The target is a SLAP domain-containing protein from Gracilibacillus.

Target sequence: MQQLIFTEAWDRTISSQDRQRLETLFQQTKDTAHHDLSFTIVRIAVNHHNHLLVTVLIHNTSNQTIDLTCETIHLLSNKQFLSKLSITDPRLRLPTNTSMPWTFIFTDVTQPAEIDSSSMEMVTQA

Starting nanobody, numbered sequentially along the chain: QVQLVESGGGLVQPGGSLRLSCAASGFTLSDYYMAWFRQAPGKEREGVSWLYWFDGYTTYVDSVKDRFTISRHNANNTVYLQMNMLKPEDTAIYYCAAGSYDDLIYTASKVDYWGQGTQVTVSS

Predicted complex (target, then binder):
């Protein structure tokens, strides 16, 4: 019923080990969504430009296609606002009962290496 | 044992091209971010290009942007640096580097493994 899909870019570049890690996390989290659209944080990283990269599984557990270009994505730490993104990538259109990995890049987070990733959440603004 | 071995360096004229290779053994490249660094005579080692494990995300220092391309071939555990339109200031020893991911956070400036380096000389 719920399916995990990869874009072409992800499918071509991801290692078999990381694919298995994402499949395991998908099985563990696909049924725990509180909302029709939810995000499970997989990993964070800080690139050499001091930008925060947040890799998530995006879960659409609804009966409808969700187009993330209609959403503003909020990144929180300890329930407090860190950053936001407006989505323009047309690949972020998730069919019903579909989960997909994605990496979001936040360029305006101060001191991103000091953030406690265990307190981090990603949500859409209602 | 983990090893990174660079090859493909040499002497080239300004405006020319070289392709560097970095072969990894003892670990799977796709579990690491990969990078190229360089060190010119009398200068500190500086980052040049980075490649991350996920969707092929790459970045470059401004001085090489649009001239250099980092890429990875997972089947042969090798990362490449294609260098085009080479300039005398690109003369340096080029090092392949790998930085591991931790479970929660990693920083691209943390390098766990270095190669031995390969010399690139751009001179007429």
């Amino acid at each position: 019923m719920q399916q995990l899909i990869f874009t072409e870019a992800w499918d071509r570049t991801i290692s078999s080990q990381d694919r298995q890690r994402l499949e395991t996390l998908f099985q563990q989290t696909k049924d725990t969504a509180h909302h029709d659209l939810s995000f499970t944080i997989v990993r964070i990283a800080v690139n050499h430009h001091n930008h925060l990269l947040v890799t998530v599984l995006i879960h659409n557990t609804s009966n409808q296609t969700i187009d993330l270009t209609c959403e503003t994505i909020h990144l929180l730490s300890n329930k407090q606002f860190l950053s936001k993104l407006s989505i323009t990538d047309p690949r972020l259109r998730l069919p019903t009962n579909t989960s997909m990995p994605w990496t979001f890049i936040f360029t305006d987070v101060t001191q991103p290496a000091e953030i406690d990733s265990s307190s981090m959440e990603m949500v859409t603004q209602a | 044992q983990v090893q990174l071995v660079e090859s493909g360096g040499g002497l080239v004229q300004p405006g020319g091209s070289l392709r560097l290779s970095c072969a990894a053994s003892g670990f799977t490249l796709s579990d690491y971010y990969m990078a190229w660094f360089r060190q010119a005579p009398g200068k500190e080692r500086e980052g040049v290009s980075w490649l991350y494990w996920f969707d092929g995300y790459t970045t470059y220092v401004d001085s090489v942007k649009d001239r250099f391309t980092i890429s990875r071939h997972n089947a042969n555990n090798t990362v490449y640096l294609q260098m085009n339109m080479l300039k005398p200031e690109d003369t340096a020893i080029y090092y392949c580097a790998a930085g591991s991911y931790d479970d929660l956070i990693y920083t691209a400036s943390k390098v766990d493994y270095w190669g031995q380096g390969t010399q690139v000389t751009v001179s007429s």

All structures and binding outcomes here are computational predictions, and none has been measured.

## Design 1: positions 28, 29, 55 and 105

Combining p.Thr28Ser, p.Leu29Phe, p.Asp55Glu and p.Ile105Gly gave a better predicted binder, which became the working design. The starting nanobody could not be placed reliably on the target, but this one could. Glu55 in CDR2 rested against target Thr103 and hydrogen-bonded to it through its backbone. In CDR1, Ser28 only grazed target Gln17, while Phe29 made no lasting contact, nor did Gly105 in CDR3. Loop shape may have mattered, though no single edit could be credited.

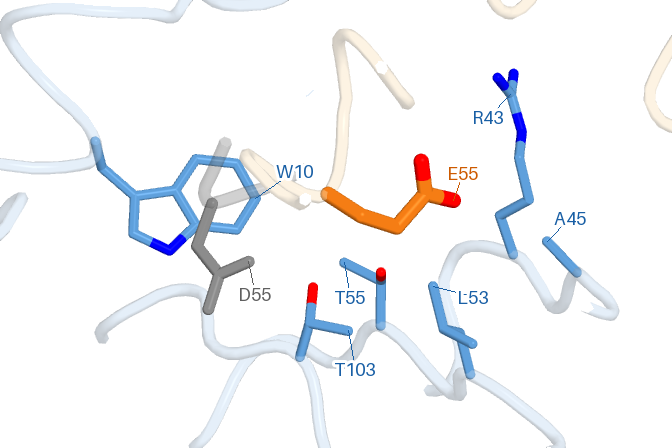
Binder edit p.Asp55Glu near target Arg43 and Thr103, with the old binder overlaid on the new pose, the old side chain gray, the new one orange and target residues blue. Dashes in these pictures mark polar contacts in a single prediction; the description keeps to bonds found in a majority of the models.

## Design 2: positions 29 and 30

The CDR1 edits p.Phe29Ser and p.Ser30Asp were predicted to diminish binding sharply and were dropped. Ser30 had hydrogen-bonded to target Arg21 through its side chain, and to Arg21 and Arg43 through its backbone. Aspartate might seem a natural partner for arginines, yet the pose became uncertain. Nearby target Asp18 may have repelled it, or the loop may have needed Phe29 for support.

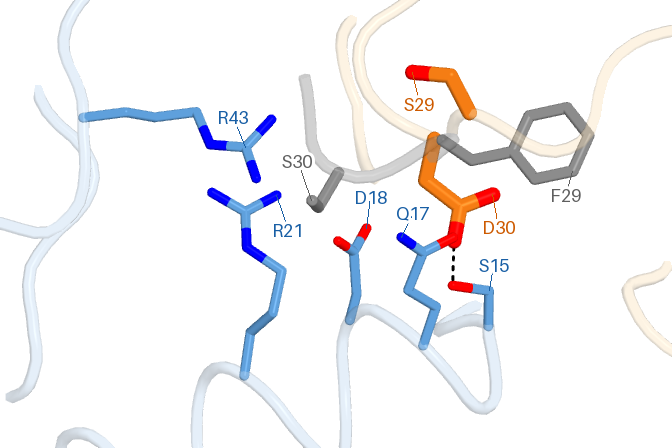
Edits p.Ser30Asp and p.Phe29Ser near target Asp18, Arg21 and Arg43.

## Design 3: positions 29 and 55

With p.Phe29Asp and p.Glu55Leu, the nanobody was a poorer predicted binder, and the working design stood. No dependable pose remained. Leucine could in principle have kept the backbone bond from Glu55 to target Thr103, but it removed a negative charge near target Arg43. Losing the Phe29 ring was another possible cause.

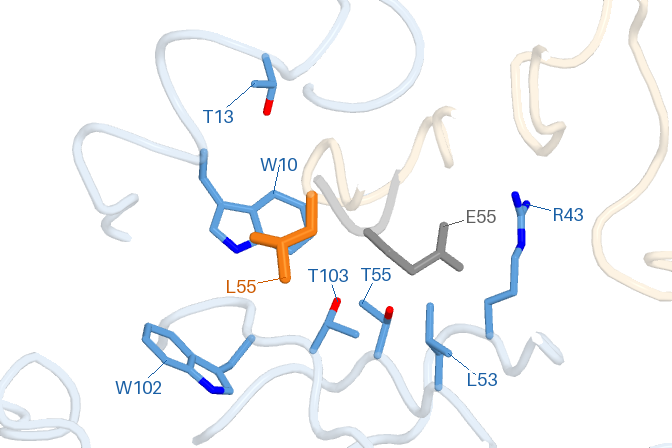
Edit p.Glu55Leu overlaid on the earlier pose near target Trp10, Arg43 and Thr103.

## Design 4: positions 52 and 101

The pair p.Tyr52Gln and p.Tyr101Arg made a far poorer predicted binder and was discarded. Tyr52 in CDR2 had lain against target Ala45 and Asn47 and hydrogen-bonded to the Val46 backbone, while Tyr101 in CDR3 covered target Arg43 and Ala45. The variant had no settled placement, perhaps because flexible polar side chains could not cover this strand as flat rings had.

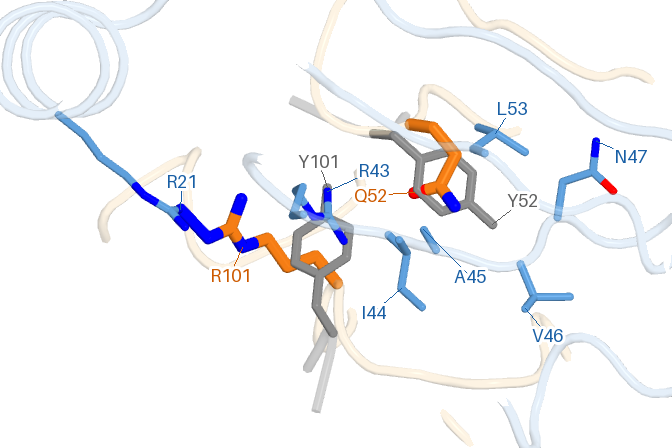
Edits p.Tyr101Arg and p.Tyr52Gln near target Arg43, Ala45 and Asn47.

## Design 5: positions 32 and 59

Introducing p.Tyr32His and p.Thr59Arg was predicted to diminish binding greatly, so neither was kept. Thr59 in CDR2 had touched target His48, whereas Tyr32 in CDR1 had no persistent target partner. A long arginine may have crowded the His48 loop, but the contacts alone did not explain why the pose became unreliable.

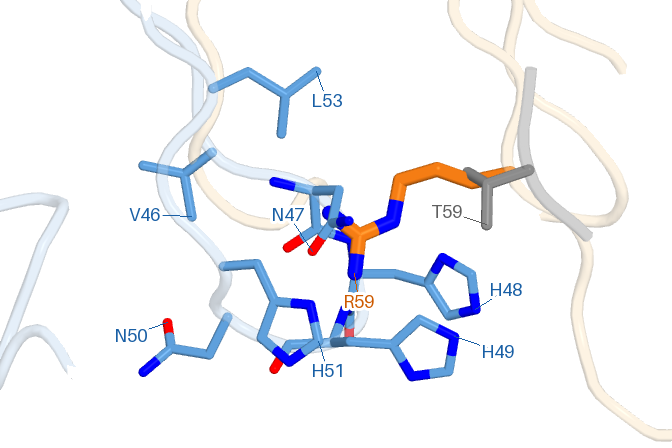
Edit p.Thr59Arg overlaid on the earlier pose near target Asn47, His48 and His49.

## Design 6: positions 30 and 59

A much poorer predicted binder came from p.Ser30Gln with p.Thr59Ser, and the working design stayed. Both edits preserved polarity, yet the binder's position became uncertain. Glutamine may have been too long to reproduce the Ser30 hydrogen bond to target Arg21, and serine lacked the methyl group that may have helped Thr59 fit against target His48.

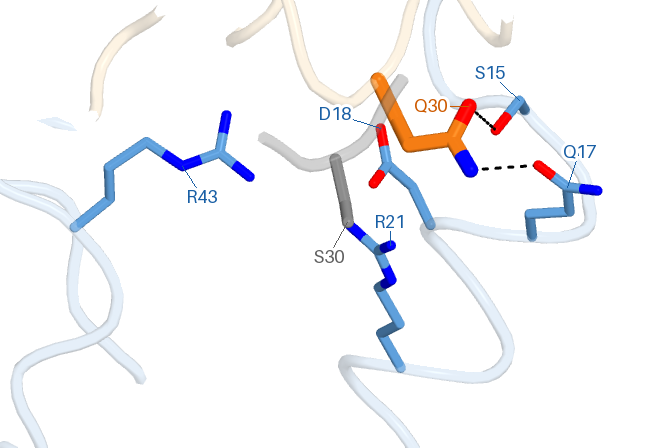
Edit p.Ser30Gln near target Asp18, Arg21 and Arg43.

## Design 7: positions 30 and 101

Together, p.Ser30Arg and p.Tyr101Gln were predicted to diminish binding severely and were set aside. Ser30 and Tyr101 had both engaged target Arg43, and no trustworthy pose survived their replacement. Plausibly, the added positive charge was unwelcome beside target Arg21 and Arg43, or glutamine offered too little surface in place of the ring.

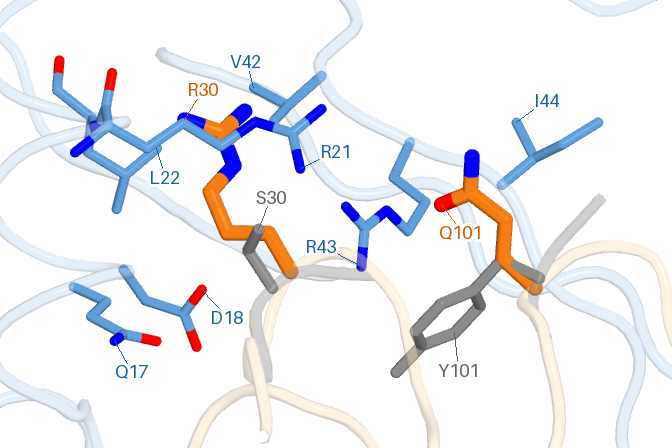
Edits p.Ser30Arg and p.Tyr101Gln overlaid on the earlier pose near target Arg21 and Arg43.

## Design 8: positions 101 and 106

The CDR3 edits p.Tyr101Glu and p.Tyr106Ile yielded a far poorer predicted binder and went no further. Tyr106 had spanned target Val46, Asn47 and His48, extending the coverage Tyr101 gave to Arg43 and Ala45. Although glutamate could in principle pair with target Arg43, no clear pose emerged, suggesting that one or both rings mattered more.

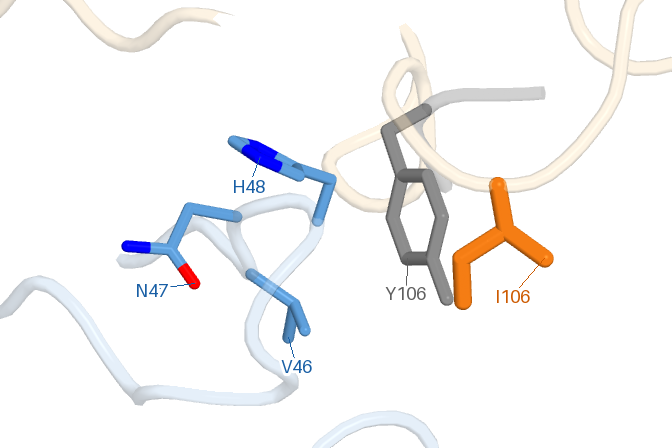
Edit p.Tyr106Ile overlaid on the earlier pose near target Val46, Asn47 and His48.

## Design 9: positions 56 and 57

In CDR2, p.Gly56Leu and p.Tyr57Phe were predicted to diminish binding substantially, leaving the working design unchanged. Tyr57 had hydrogen-bonded to target Asn47 and leaned on target Leu53 and Ile105. Phenylalanine kept the ring but not the hydroxyl. Gly56 had no regular target contact but may have allowed a turn that leucine resisted. Either edit could have unsettled the pose.

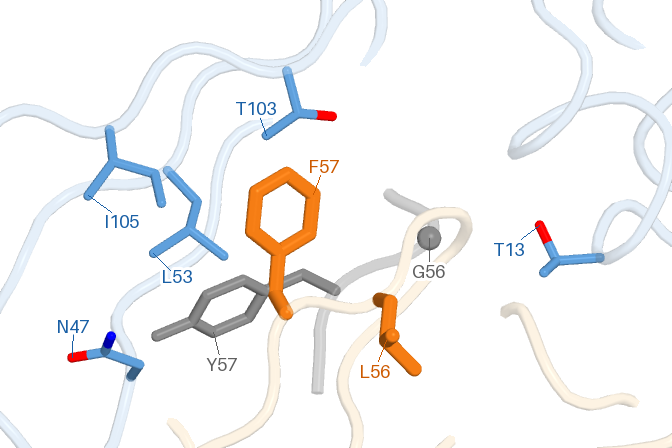
Edits p.Tyr57Phe and p.Gly56Leu near target Asn47, Leu53 and Ile105.

## Design 10: positions 55 and 102

The edits p.Glu55Asp and p.Asp102Asn were predicted to boost binding and entered the working design. Where Glu55 had bonded to target Thr103 through its backbone, the restored aspartate used its side chain and also touched target Trp10. Position 102 in CDR3 lacked consistent contacts before and after. Elsewhere, binder Ser30, Phe54 and Asn74 gained packing with target Arg21, Trp10 and Ser15, respectively. The shorter acid may have seated CDR2 better, though its effect was not isolated.

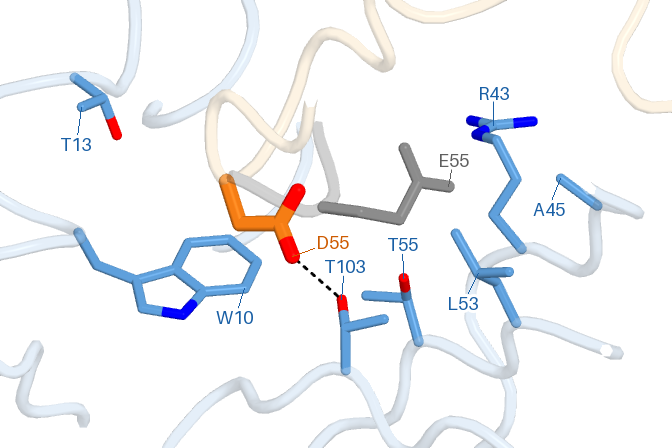
Edit p.Glu55Asp near target Trp10, Arg43 and Thr103.

## Design 11: positions 54 and 105

Pairing p.Phe54Gln with p.Gly105Ala produced a much poorer predicted binder, which was not retained. Phe54 in CDR2 had nestled among target Trp10, Asp18, Leu22 and Val42, a largely hydrophobic patch that glutamine probably suited less well. Gly105 had only brushed target Val46, but either edit could have left the placement unresolved.

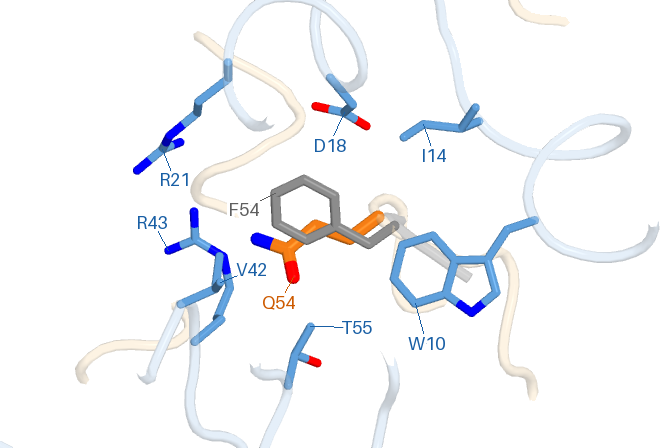
Edit p.Phe54Gln overlaid on the earlier pose near target Trp10, Asp18 and Val42.

## Design 12: positions 30, 54, 101 and 104

The set p.Ser30Lys, p.Phe54Gln, p.Tyr101Glu and p.Leu104Thr was predicted to diminish binding heavily and was rejected. Leu104 in CDR3 had fitted against target Ile44 and Ala113. Shrinking it and removing two contacting rings stripped away nonpolar surface, while Lys30 brought positive charge toward the target arginines. Any of these could explain the lack of a credible pose.

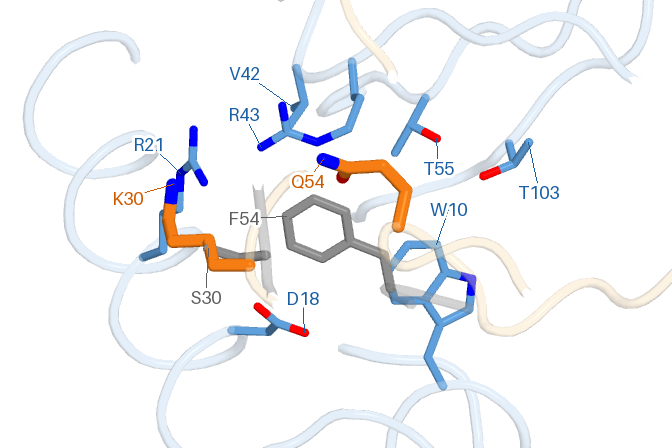
Edits p.Phe54Gln and p.Ser30Lys overlaid on the earlier pose near target Trp10, Arg21 and Arg43.

## Design 13: position 30

On its own, p.Ser30Leu gave a far better predicted binder and was carried forward. Leucine gave up the serine hydrogen bond to target Arg21 but lay against Asp18, Arg21 and Arg43, with backbone bonds to Asp18 and Arg43. Binder Ser28 gained a hydrogen bond to target Asp18, and Leu104 reached target Ala45 and Val46, while Phe54 left target Asp18, Leu22 and Val42.

Charged side chains have nonpolar stems, and leucine probably exploited them. That would fit the poorer predictions with Asp, Gln, Arg and Lys here, although each came with other edits.

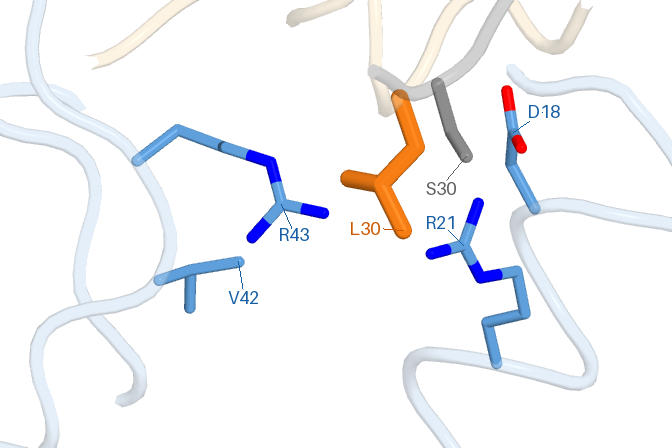
Edit p.Ser30Leu near target Asp18, Arg21, Val42 and Arg43.

## Design 14: position 105

The single edit p.Gly105Ala made a far poorer predicted binder, so glycine stayed. The faint contact with target Val46 vanished. Binder Tyr52 and Leu104 lost packing with target Ala45 and Ile44, respectively, and Asn74 lost its bond to the target Thr13 backbone, though Asp55 gained a salt bridge to target Arg91. Such scattered effects from one methyl group suggested that CDR3 needed glycine's backbone freedom, which would also fit the starting design's uncertain pose with isoleucine here.

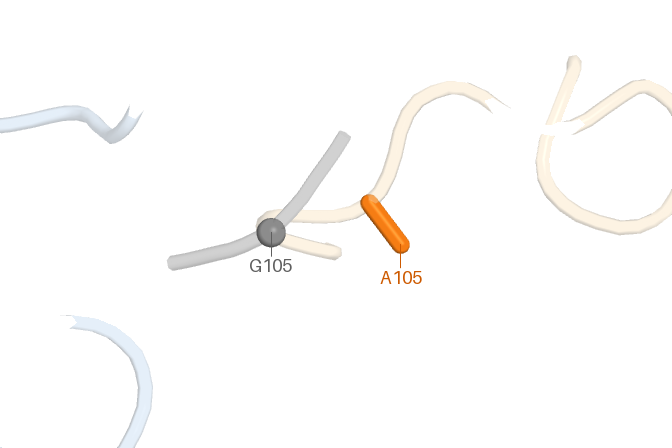
Edit p.Gly105Ala, with no target residue close enough to be drawn.

## Design 15: positions 31 and 53

Applying p.Asp31Glu and p.Trp53His was predicted to boost binding, and both joined the working design. Asp31 in CDR1 had formed salt bridges with target Arg21 and Arg43, which Glu31 did not keep. Trp53 in CDR2 had contacted target Trp10, Leu22 and Thr55, whereas His53 made a backbone hydrogen bond to Arg43.

Binder Leu30 now reached target Trp10, Phe54 reached Thr13, and the Phe29 backbone bonded to Arg43, although Asn74 lost its bond to Thr13. The smaller histidine may have made room for Leu30, but the two edits were never separated.

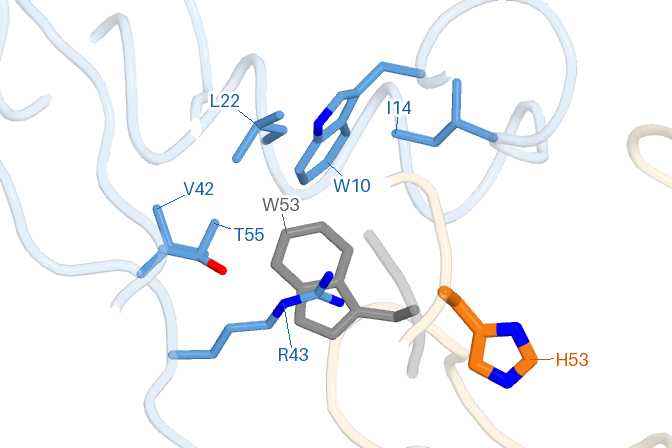
Edit p.Trp53His near target Trp10, Leu22, Arg43 and Thr55.

## Design 16: positions 29, 52, 57 and 104

Combining p.Phe29Met, p.Tyr52Met, p.Tyr57Val and p.Leu104Phe was predicted to diminish binding markedly, and none was adopted. The Phe29 backbone had bonded to target Asp18 and Arg43, both tyrosines had met target Asn47 and Leu53, and Leu104 had sat among target Ile44, Ala45, Val46, Ala113 and Ile115. Every replacement was hydrophobic, yet no convincing pose remained, suggesting that shape or the Tyr57 hydroxyl also mattered.

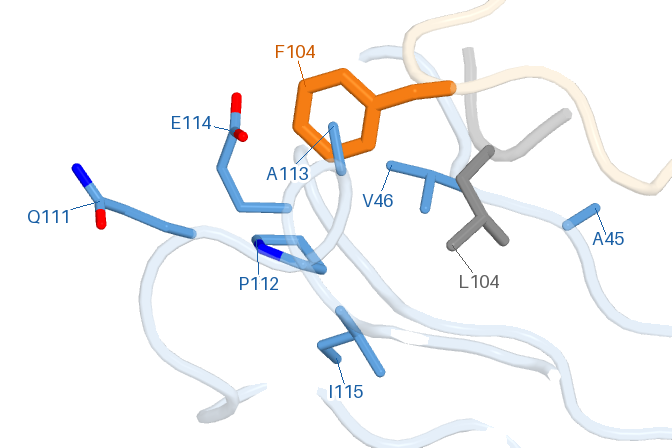
Edit p.Leu104Phe overlaid on the earlier pose near target Val46, Ala113 and Ile115.

## What the predictions favor

Design 15 was the best overall, a far better predicted binder than the start, with a confidently modelled interface. It carried p.Thr28Ser, p.Leu29Phe, p.Ser30Leu, p.Asp31Glu, p.Trp53His, p.Asp102Asn and p.Ile105Gly.

Final sequence: QVQLVESGGGLVQPGGSLRLSCAASGFSFLEYYMAWFRQAPGKEREGVSWLYHFDGYTTYVDSVKDRFTISRHNANNTVYLQMNMLKPEDTAIYYCAAGSYNDLGYTASKVDYWGQGTQVTVSS

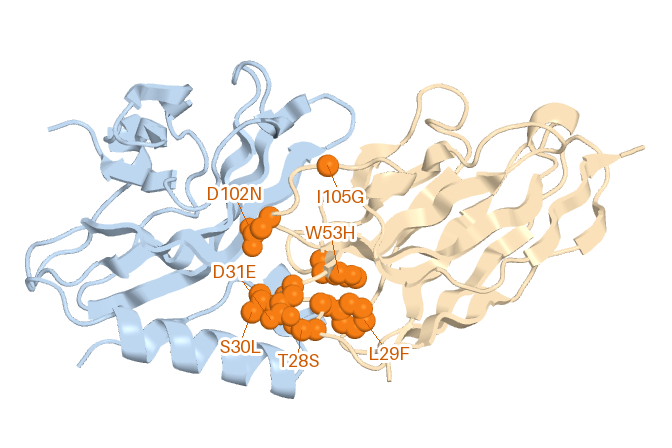
The final complex, with the target pale blue, the binder pale orange and side chains that differ from the start shown as orange spheres.

The predictions favored nonpolar side chains around target Trp10: leucine at binder position 30, which also reached Leu22 and Val42, and phenylalanine at 54. Along the target stretch from Arg43 to His48, they favored binder tyrosines at 52, 57, 101 and 106, with Thr59 beside His48 and Leu104 wedged toward Ala113 and Ile115.

Polar contacts completed the modelled interface. Binder Ser28 bonded to target Asp18 and Arg21, Asp55 to target Trp10, Arg43 and Thr103, and Asn102 to the target Ile44 backbone. Phe29 and His53 bonded to target Arg43 through their backbones.

The predictions argued against giving up Gly105, placing long polar or charged residues at binder position 30, or replacing Phe29 or the contacting tyrosines. Only Leu30 and Gly105 were supported by single edits, so the other preferences remained tentative. Overall, this target appeared to favor well-fitted rings and leucines, on loops free to position them, over charges added to match its arginines.